The site on the bacterial regulatory protein ArsR poses a mixed chemical problem: nonpolar side chains lie among charged and polar ones, across helices, strands and loops. A binder has to cover the greasy parts without leaving polar groups buried and unpaired.

Target: MLEALLGTKNRELTLQYLLVFNEGYAREIAKYFDVSLPSIQNQLQHFEANGLALSKMSGRTKVYFLNPRYAFLEELTALLVKARSYYKPELKEKFEMQRKRPRRVGKPL

Starting nanobody: QLQLVESGGGLVQAGGSMRLSCAASRNFEIFSTGWHRQAPGKQRELVAKIIGKVIVQADSVKGRFTISRDNTKNTVYLQMNSLKVEDTAVYYCAAVSYDEFGLYWGQGTQVTVSS

Backbone model:
């Protein structure tokens, strides 16, 4: 929907994932959309380098989330919500149900 | 430091209504707040959240659930109408604060919808 503005479909999908699911790491996002891991890693690194995303370590995994101090985040959110309303049903449904790996034994919610 | 306390869950008959509340620590400016739910045997899923002035909502609850926020009380509400058995889940409040970056979760409140 927003490729003309964002440049790539994967960039749009990565932003939608972080928006809807609050956080994500490269491998889960790549698997979720069936796209290459390097492509998602590049998008996440680009977002962090430019202040759109922040990251923190959870064990050995780098977890990304949208930066609440990004100046245009509210406007970007509104655009992403609008764009998602035009997605085909199959893609739209991916943002209604989250299929994450089960949490490891002993981890808090 | 940020603490979230959910309330309002319980047992309700199908077709009924229920209102959930989530109060955040008073000394925090909340950027994003909302609700997720986890049904038995399923993954946690977004229900609704507010980011600034923008509402993000799952299609499965559109028209039935309404999220609102009272900034003077640092409280977010989820009004749930026309409840269905498939709405049975533990409902979790989640928030992101401007004061401390990070995603914070409440302990959860059980909502059970009986037929």
């Amino acid at each position: 929907m927003l490729e003309a503005l964002l440049g790539t479909k994967n960039r749009e999908l990565t932003l939608q994932y972080l928006l809807v699911f609050n956080e994500g790491y490269a491998r889960e996002i790549a698997k979720y959309f069936d796209v290459s891991l390097p492509s998602i890693q590049n998008q996440l690194q680009h977002f962090e380098a430019n202040g759109l995303a922040l990251s923190k370590m959870s064990g050995r995994t780098k977890v990304y989330f949208l930066n609440p101090r990004y100046a245009f985040l509210e406007e970007l959110t509104a655009l992403l919500v609008k764009a998602r309303s035009y997605y085909k049903p199959e893609l739209k449904e991916k943002f209604e149900m989250q299929r994450k790996r089960p949490r490891r034994v002993g981890k808090p919610l | 430091q940020l603490q979230l306390v959910e309330s309002g869950g319980g047992l309700v008959q199908a077709g009924g209504s229920m209102r959930l509340s989530c109060a955040a620590s008073r000394n925090f400016e909340i950027f994003s707040t909302g609700w997720h739910r986890q049904a038995p045997g399923k993954q946690r899923e977004l229900v609704a959240k507010i980011i600034g002035k923008v509402i993000v909502q799952a299609d499965s609850v559109k028209g039935r659930f309404t999220i609102s926020r009272d900034n003077t009380k640092n409280t977010v509400y989820l009004q749930m109408n026309s409840l269905k058995v498939e709405d049975t889940a533990v409902y979790y409040c989640a928030a992101v604060s401007y004061d401390e970056f990070g995603l914070y979760w409440g302990q959860g409140t059980q909502v059970t919808v009986s037929s």

All structures and outcomes here are computed predictions, untested by experiment. Residues are numbered sequentially along each chain, not by an antibody scheme, and belong to the nanobody unless marked as the target's. The starting design is the first running best.

## Mutant 1: A58R

A58 in CDR2 only grazes target E96. What does a long, positive arginine do here?

Prediction: The mutant is favored by the calculation and becomes the running best. R58 lies against target E96, forms a salt bridge with it and hydrogen-bonds to its backbone. Arginine probably supplies reach and polar groups that alanine lacks.

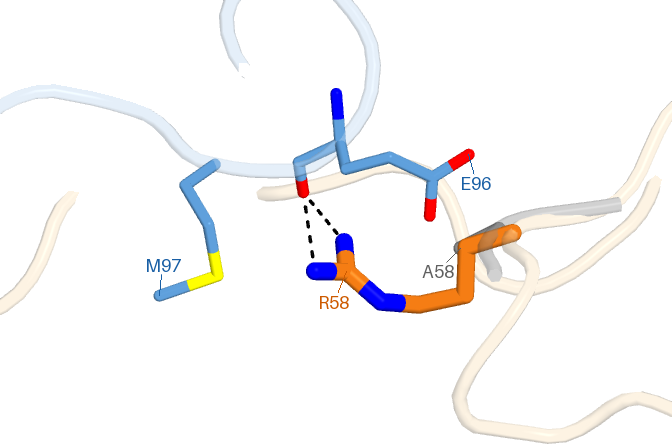
A58R near target E96 and M97, with the old side chain gray, the new one orange and target residues blue. Dashes in these pictures mark polar contacts in a single prediction; some don't hold up in repeat predictions, and the text doesn't count them.

## Mutant 2: L103D

L103 in CDR3 rests against target N22 and E23. How does aspartate fare in its place?

Prediction: It comes out behind and is dropped. No reliable binding arrangement emerges, but lost packing and repulsion from target E23 are plausible causes.

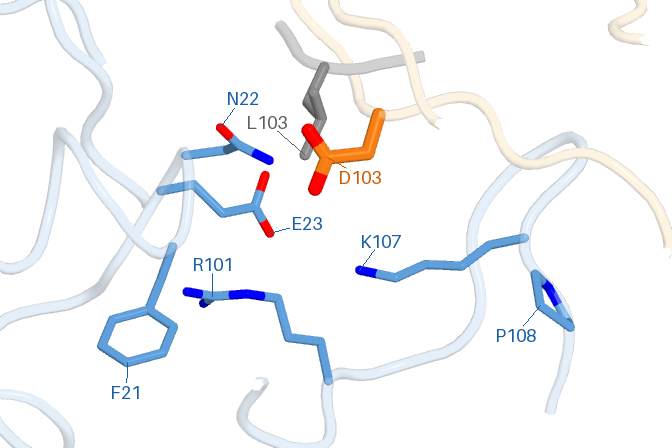
L103D with target residues including N22, E23 and K107.

## Mutant 3: V54S

V54 in CDR2 sits on a target helix at E74, T77 and A78. What follows from a small, polar serine?

Prediction: The calculation disfavors it, so valine stays. The mutant's placement is uncertain; serine may offer too little nonpolar surface to cover the helix.

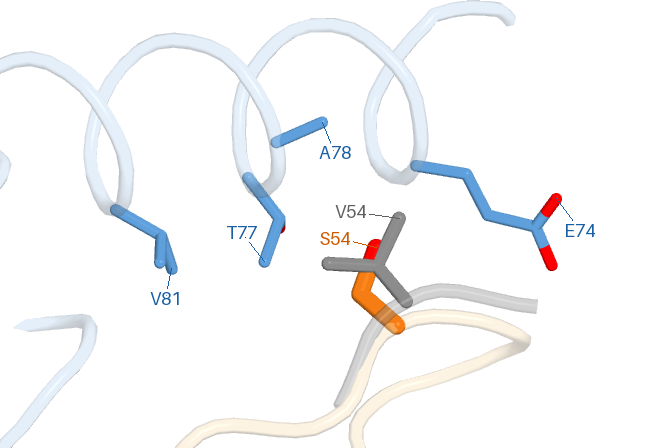
V54S beside target E74, T77, A78 and V81.

## Mutant 4: G52P

G52 in CDR2 makes faint contact with target E74. What happens with proline?

Prediction: The mutant falls far behind, with no trustworthy bound structure. Proline's ring restricts the backbone and may forbid a loop shape that glycine allows.

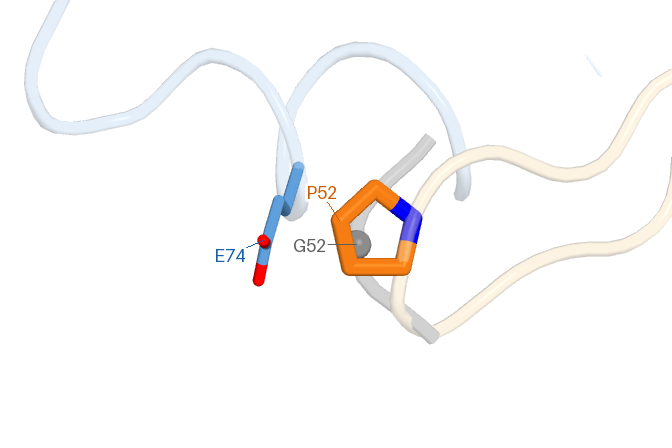
G52P next to target E74.

## Mutant 5: R58E

R58 holds both the side chain and the backbone of target E96. What if glutamate reverses its charge?

Prediction: The reversal is disfavored, and arginine remains. The complex cannot be modelled with confidence, but trading a salt bridge for neighboring negative charges is a likely cost.

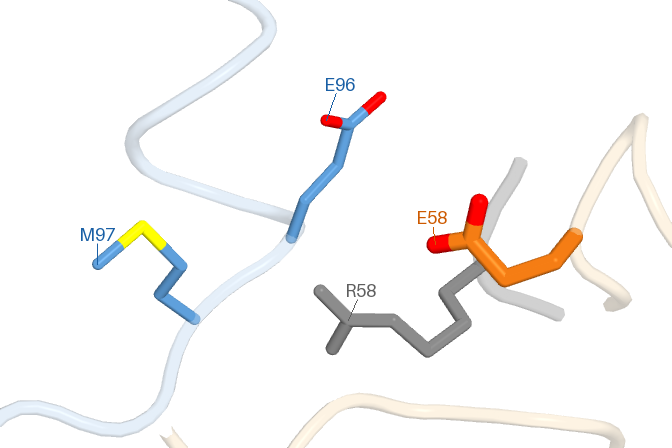
R58E near target E96 and M97.

## Mutant 6: Q57R

Q57 in CDR2 has no consistent partner on the target. Does arginine make a difference?

Prediction: The mutant comes out about level and is not kept. R57 just brushes target R84, another positive residue, which presumably offers it little.

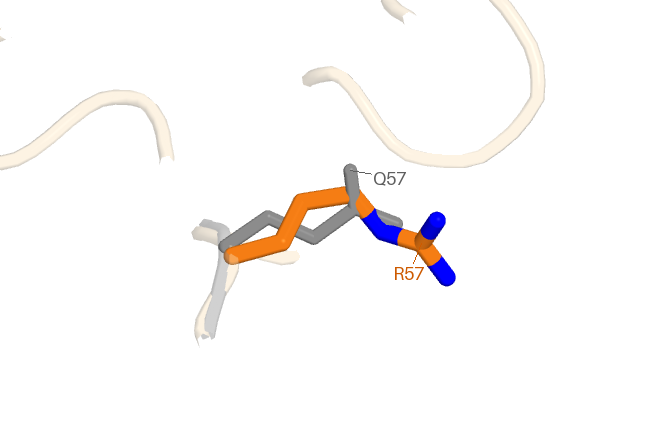
Q57R, with no target residue near enough to draw.

## Mutant 7: I51L

I51 in CDR2 leans on target T77. Does it matter if leucine moves the side chain's branch point?

Prediction: The calculation has no clear preference, so isoleucine stays. The nanobody shifts, and L51 meets target L73, E74 and T77. Either nonpolar shape seems to suit this helix.

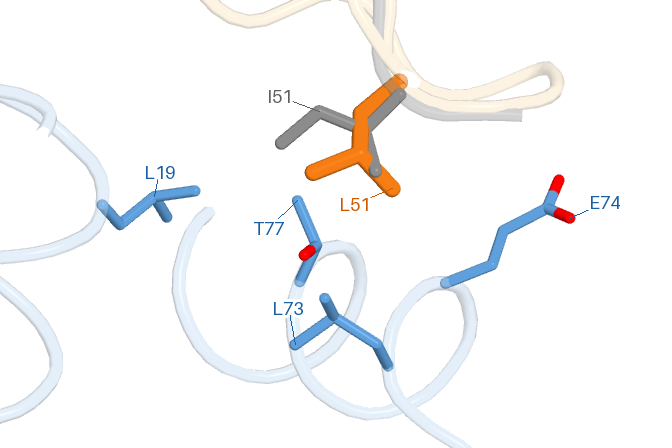
I51L among target L19, L73, E74 and T77.

## Mutant 8: K53H

K53 in CDR2 lies against target E74 and hydrogen-bonds to it through its own backbone. How does histidine compare?

Prediction: The two are roughly tied, and lysine is retained. H53 keeps these contacts and adds a hydrogen bond to target E74, which may only offset the loss of lysine's positive charge.

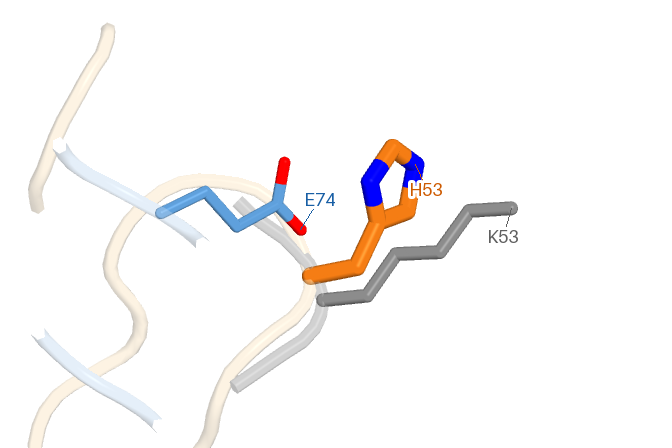
K53H beside target E74.

## Mutant 9: I51P

I51 still contacts target T77. What is the effect of proline at this position?

Prediction: It comes out behind the running best and has no dependable position on the target. Unlike isoleucine and leucine, proline lacks a backbone NH, so it may distort the start of CDR2.

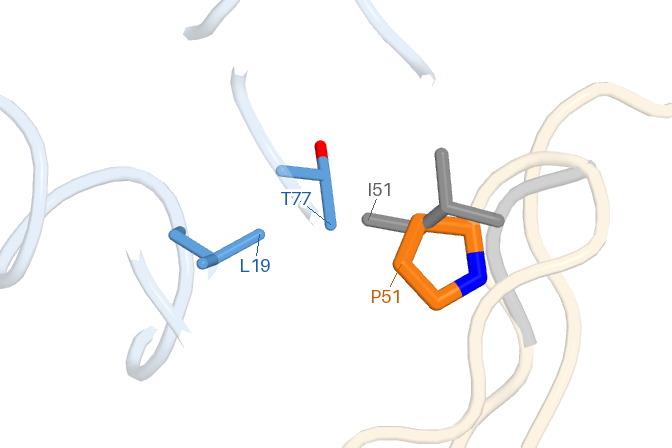
I51P near target L19 and T77.

## Mutant 10: G102E

G102 in CDR3 lightly touches target K56 and F65. What does a negative glutamate bring?

Prediction: The outcome is essentially unchanged, and glycine stays. E102 forms a salt bridge with target K56, and the nanobody shifts. R58 gains a salt bridge with target E93, V54 reaches target V81, and F101 reaches target N22. However, K49 loses its hydrogen bonds to target N22 and the backbone of target L19, and R58 loses its bond to the backbone of target E96. Gains and losses appear to cancel.

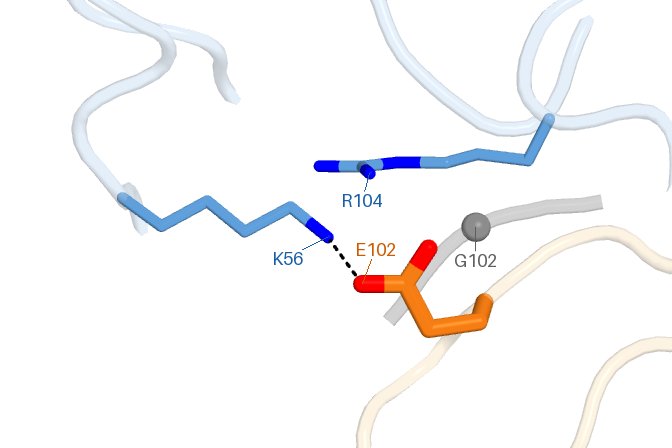
G102E near target K56 and R104, with the old binder overlaid on the new pose.

## Mutant 11: V54K

V54 covers target T77, A78 and the acidic E74. How does a positive lysine fare there?

Prediction: It is strongly disfavored by the calculation, and its bound geometry is unresolved. Despite the nearby acid, this spot seems to suit a compact nonpolar group better than a long, charged one.

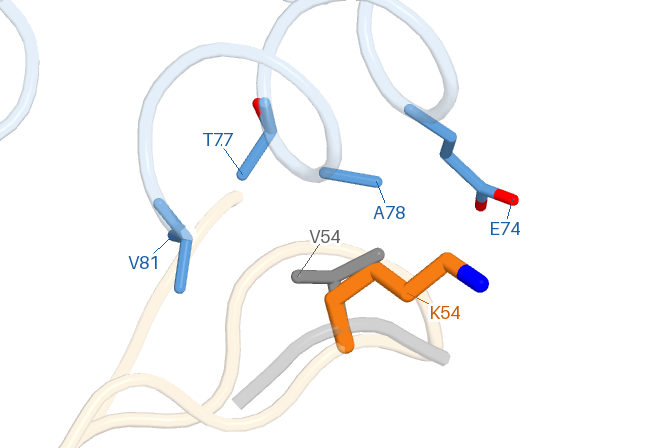
V54K beside target E74, T77, A78 and V81.

## Mutant 12: S97Q

S97 in CDR3 makes no lasting contact with the target. What changes with the longer glutamine?

Prediction: The mutant is about even with the running best and is set aside. The nanobody shifts, Q97 skims target P68, and E45 settles against target Q98. These contacts apparently add little.

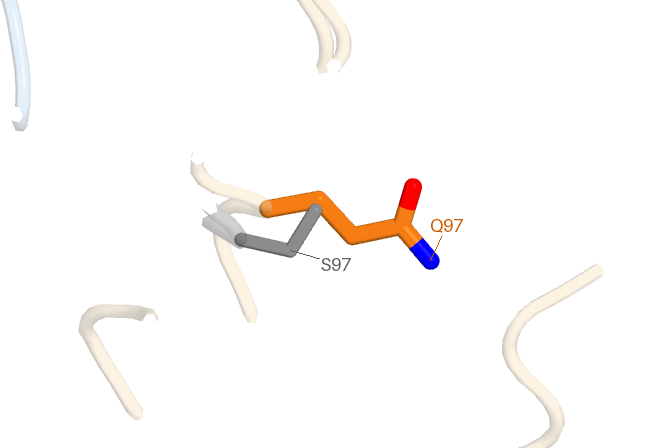
S97Q, with no target residue within drawing distance.

## Mutant 13: F101G

F101 in CDR3 presses on target L54 and F65. What happens when glycine removes the side chain altogether?

Prediction: The mutant comes out ahead, and F101G joins A58R in the running best. G101 only grazes target K56 and F65. Elsewhere, E45 packs against and hydrogen-bonds to target Q98, and V96 meets target P68. A smaller, more flexible residue may let other parts of the nanobody settle closer.

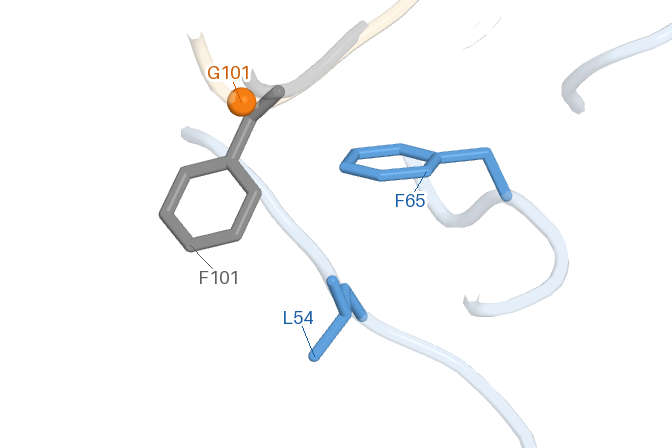
F101G beside target L54 and F65.

## Mutant 14: R58L

In the running best, R58 hydrogen-bonds to the backbone of target E96. How does nonpolar leucine compare?

Prediction: The calculation disfavors it, so arginine stays. L58 rests on target E96 without that bond. F31 gains contact with target L73, and Y98 bonds to the backbone of target P68, but E45 loses its bond to target Q98 and V56 leaves target L19 and V81. Alanine, glutamate and leucine all lack arginine's positive, hydrogen-bond-donating tip, which probably explains why each trails it.

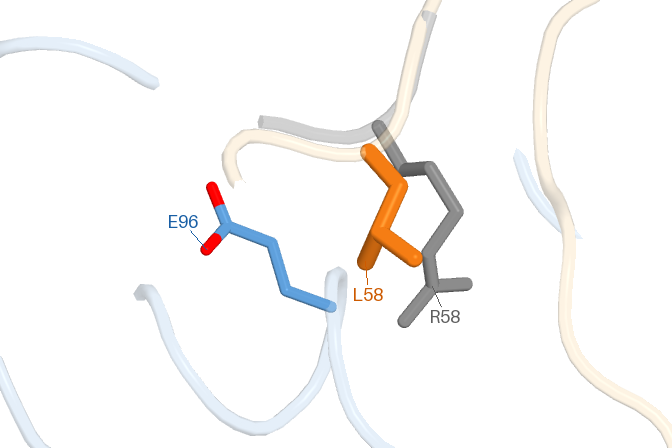
R58L next to target E96.

## Mutant 15: Y98A

Y98 in CDR3 spreads over target L54, N67, P68 and R69. What comes of trimming it to alanine?

Prediction: The mutation is favored and is carried into the running best. A98 still contacts target P68 and R69, while E45 loses its hydrogen bond to target Q98. The contacts do not explain the gain.

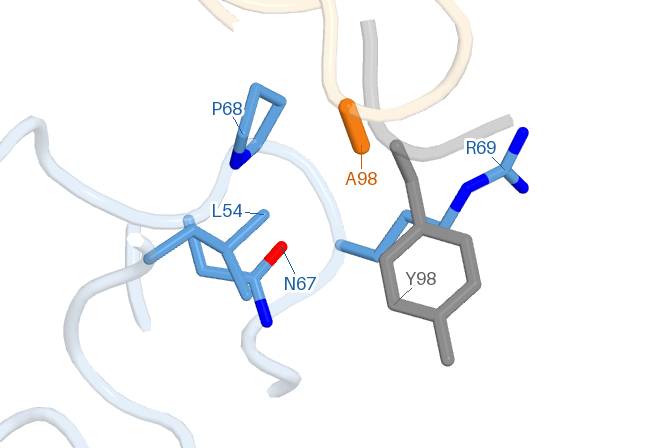
Y98A with target L54, N67, P68 and R69.

## Mutant 16: V96T

V96 in CDR3 now nestles against target F65 and P68. What does threonine, similar in shape but polar, do?

Prediction: It comes out behind, and valine is kept. T96 retains only target P68, and G101 loses a backbone hydrogen bond to target K56. A hydroxyl is probably a poor substitute for a methyl on this nonpolar patch.

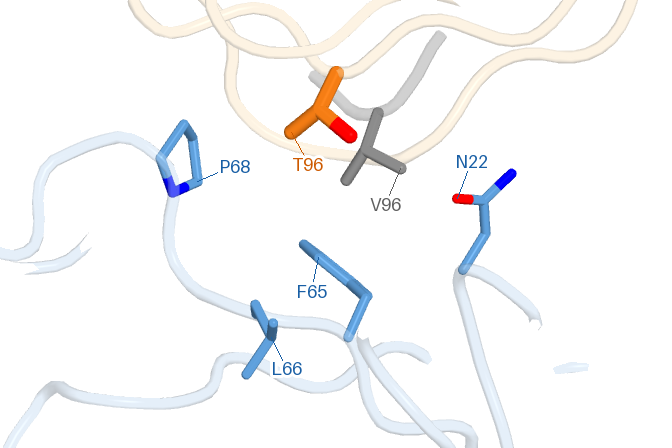
V96T among target N22, F65, L66 and P68.

## Mutant 17: S32I

S32 in CDR1 has no stable contact with the target. What follows from a larger, nonpolar isoleucine?

Prediction: This mutant comes out ahead and becomes the running best. I32 packs against target P68 and L73, likely burying greasy surface that serine cannot cover.

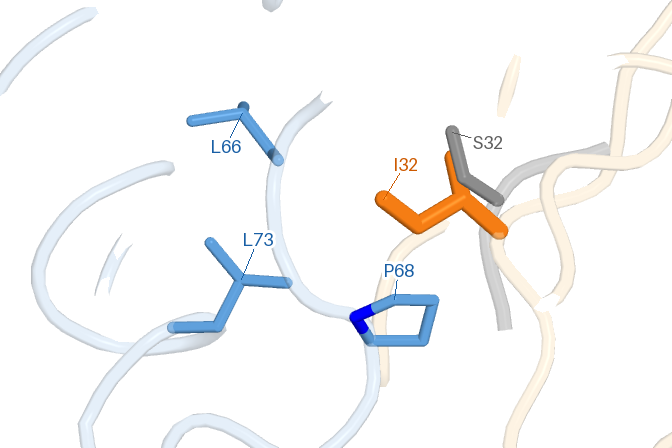
S32I near target L66, P68 and L73.

## Mutant 18: G52A

G52 is only just in contact with target E74. What does alanine's added methyl group do?

Prediction: The mutant is disfavored, so glycine stays. A52 does pack against target E74, but since proline also trails glycine, the loop probably relies on glycine's backbone freedom.

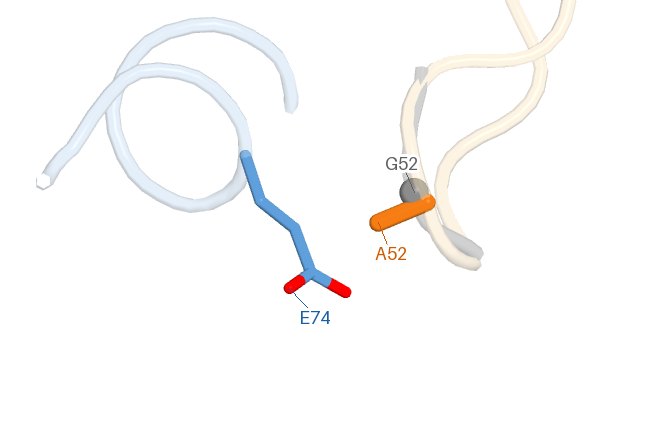
G52A next to target E74.

## Mutant 19: V54R

V54 remains on target E74, T77 and A78. How does arginine fare in its place?

Prediction: It comes out behind and is not kept. R54 touches the same residues, with no salt bridge to target E74. Together with serine and lysine, it suggests that polar groups are poorly accommodated on this face of the helix.

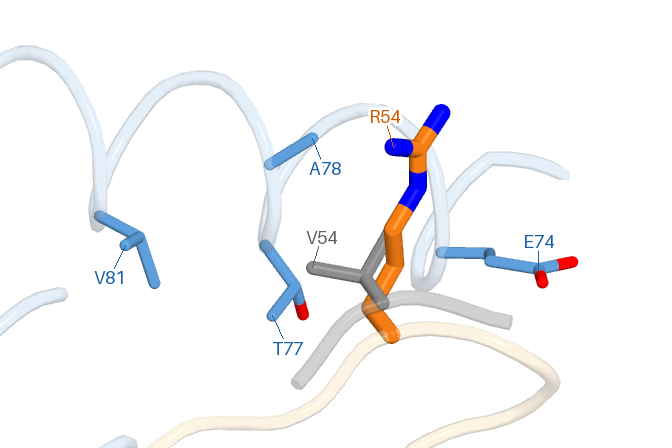
V54R beside target E74, T77, A78 and V81.

## The resulting design

The overall best carries A58R, F101G, Y98A and S32I. It comes out far ahead of the starting nanobody in the prediction, and its interface is modelled with confidence.

Final nanobody: QLQLVESGGGLVQAGGSMRLSCAASRNFEIFITGWHRQAPGKQRELVAKIIGKVIVQRDSVKGRFTISRDNTKNTVYLQMNSLKVEDTAVYYCAAVSADEGGLYWGQGTQVTVSS

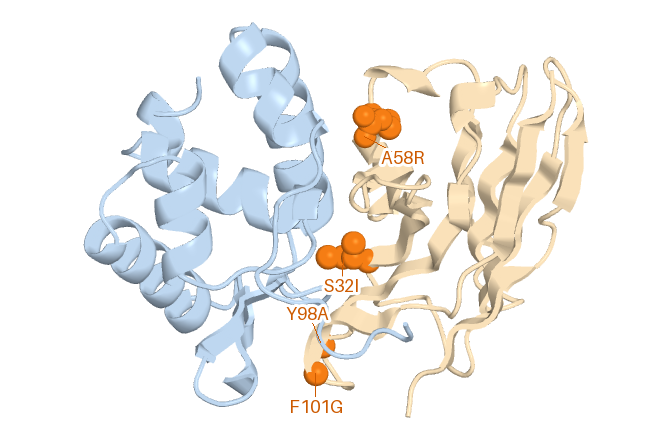
The whole final complex, with the target pale blue, the nanobody pale orange and the mutated side chains as orange spheres.

## What this target wants

The predictions favor aliphatic side chains on the target's nonpolar patches. I30, I32, V96 and A98 cover the region of target F65, P68, R69 and L73. I51, V54 and V56 follow the target helix from L73 to V81, with leucine about as good as isoleucine at 51. In CDR3, alanine at 98 and glycine at 101 are preferred to the original aromatic rings.

Polar contacts surround this packing. Arginine is the favored residue of those tried at 58, where it bonds to the backbone of target E96. In the final model, H36 and K49 also hydrogen-bond to target N22, D59 pairs with target K92, and D99 with target R69, although no mutant tests these positions.

The predictions argue against polar or charged replacements for V54, V96 and L103, against proline at 51, and against giving up glycine at 52. An added salt bridge or hydrogen bond, as at 102 or 53, brings no automatic gain in predicted binding and has to be weighed against what it displaces.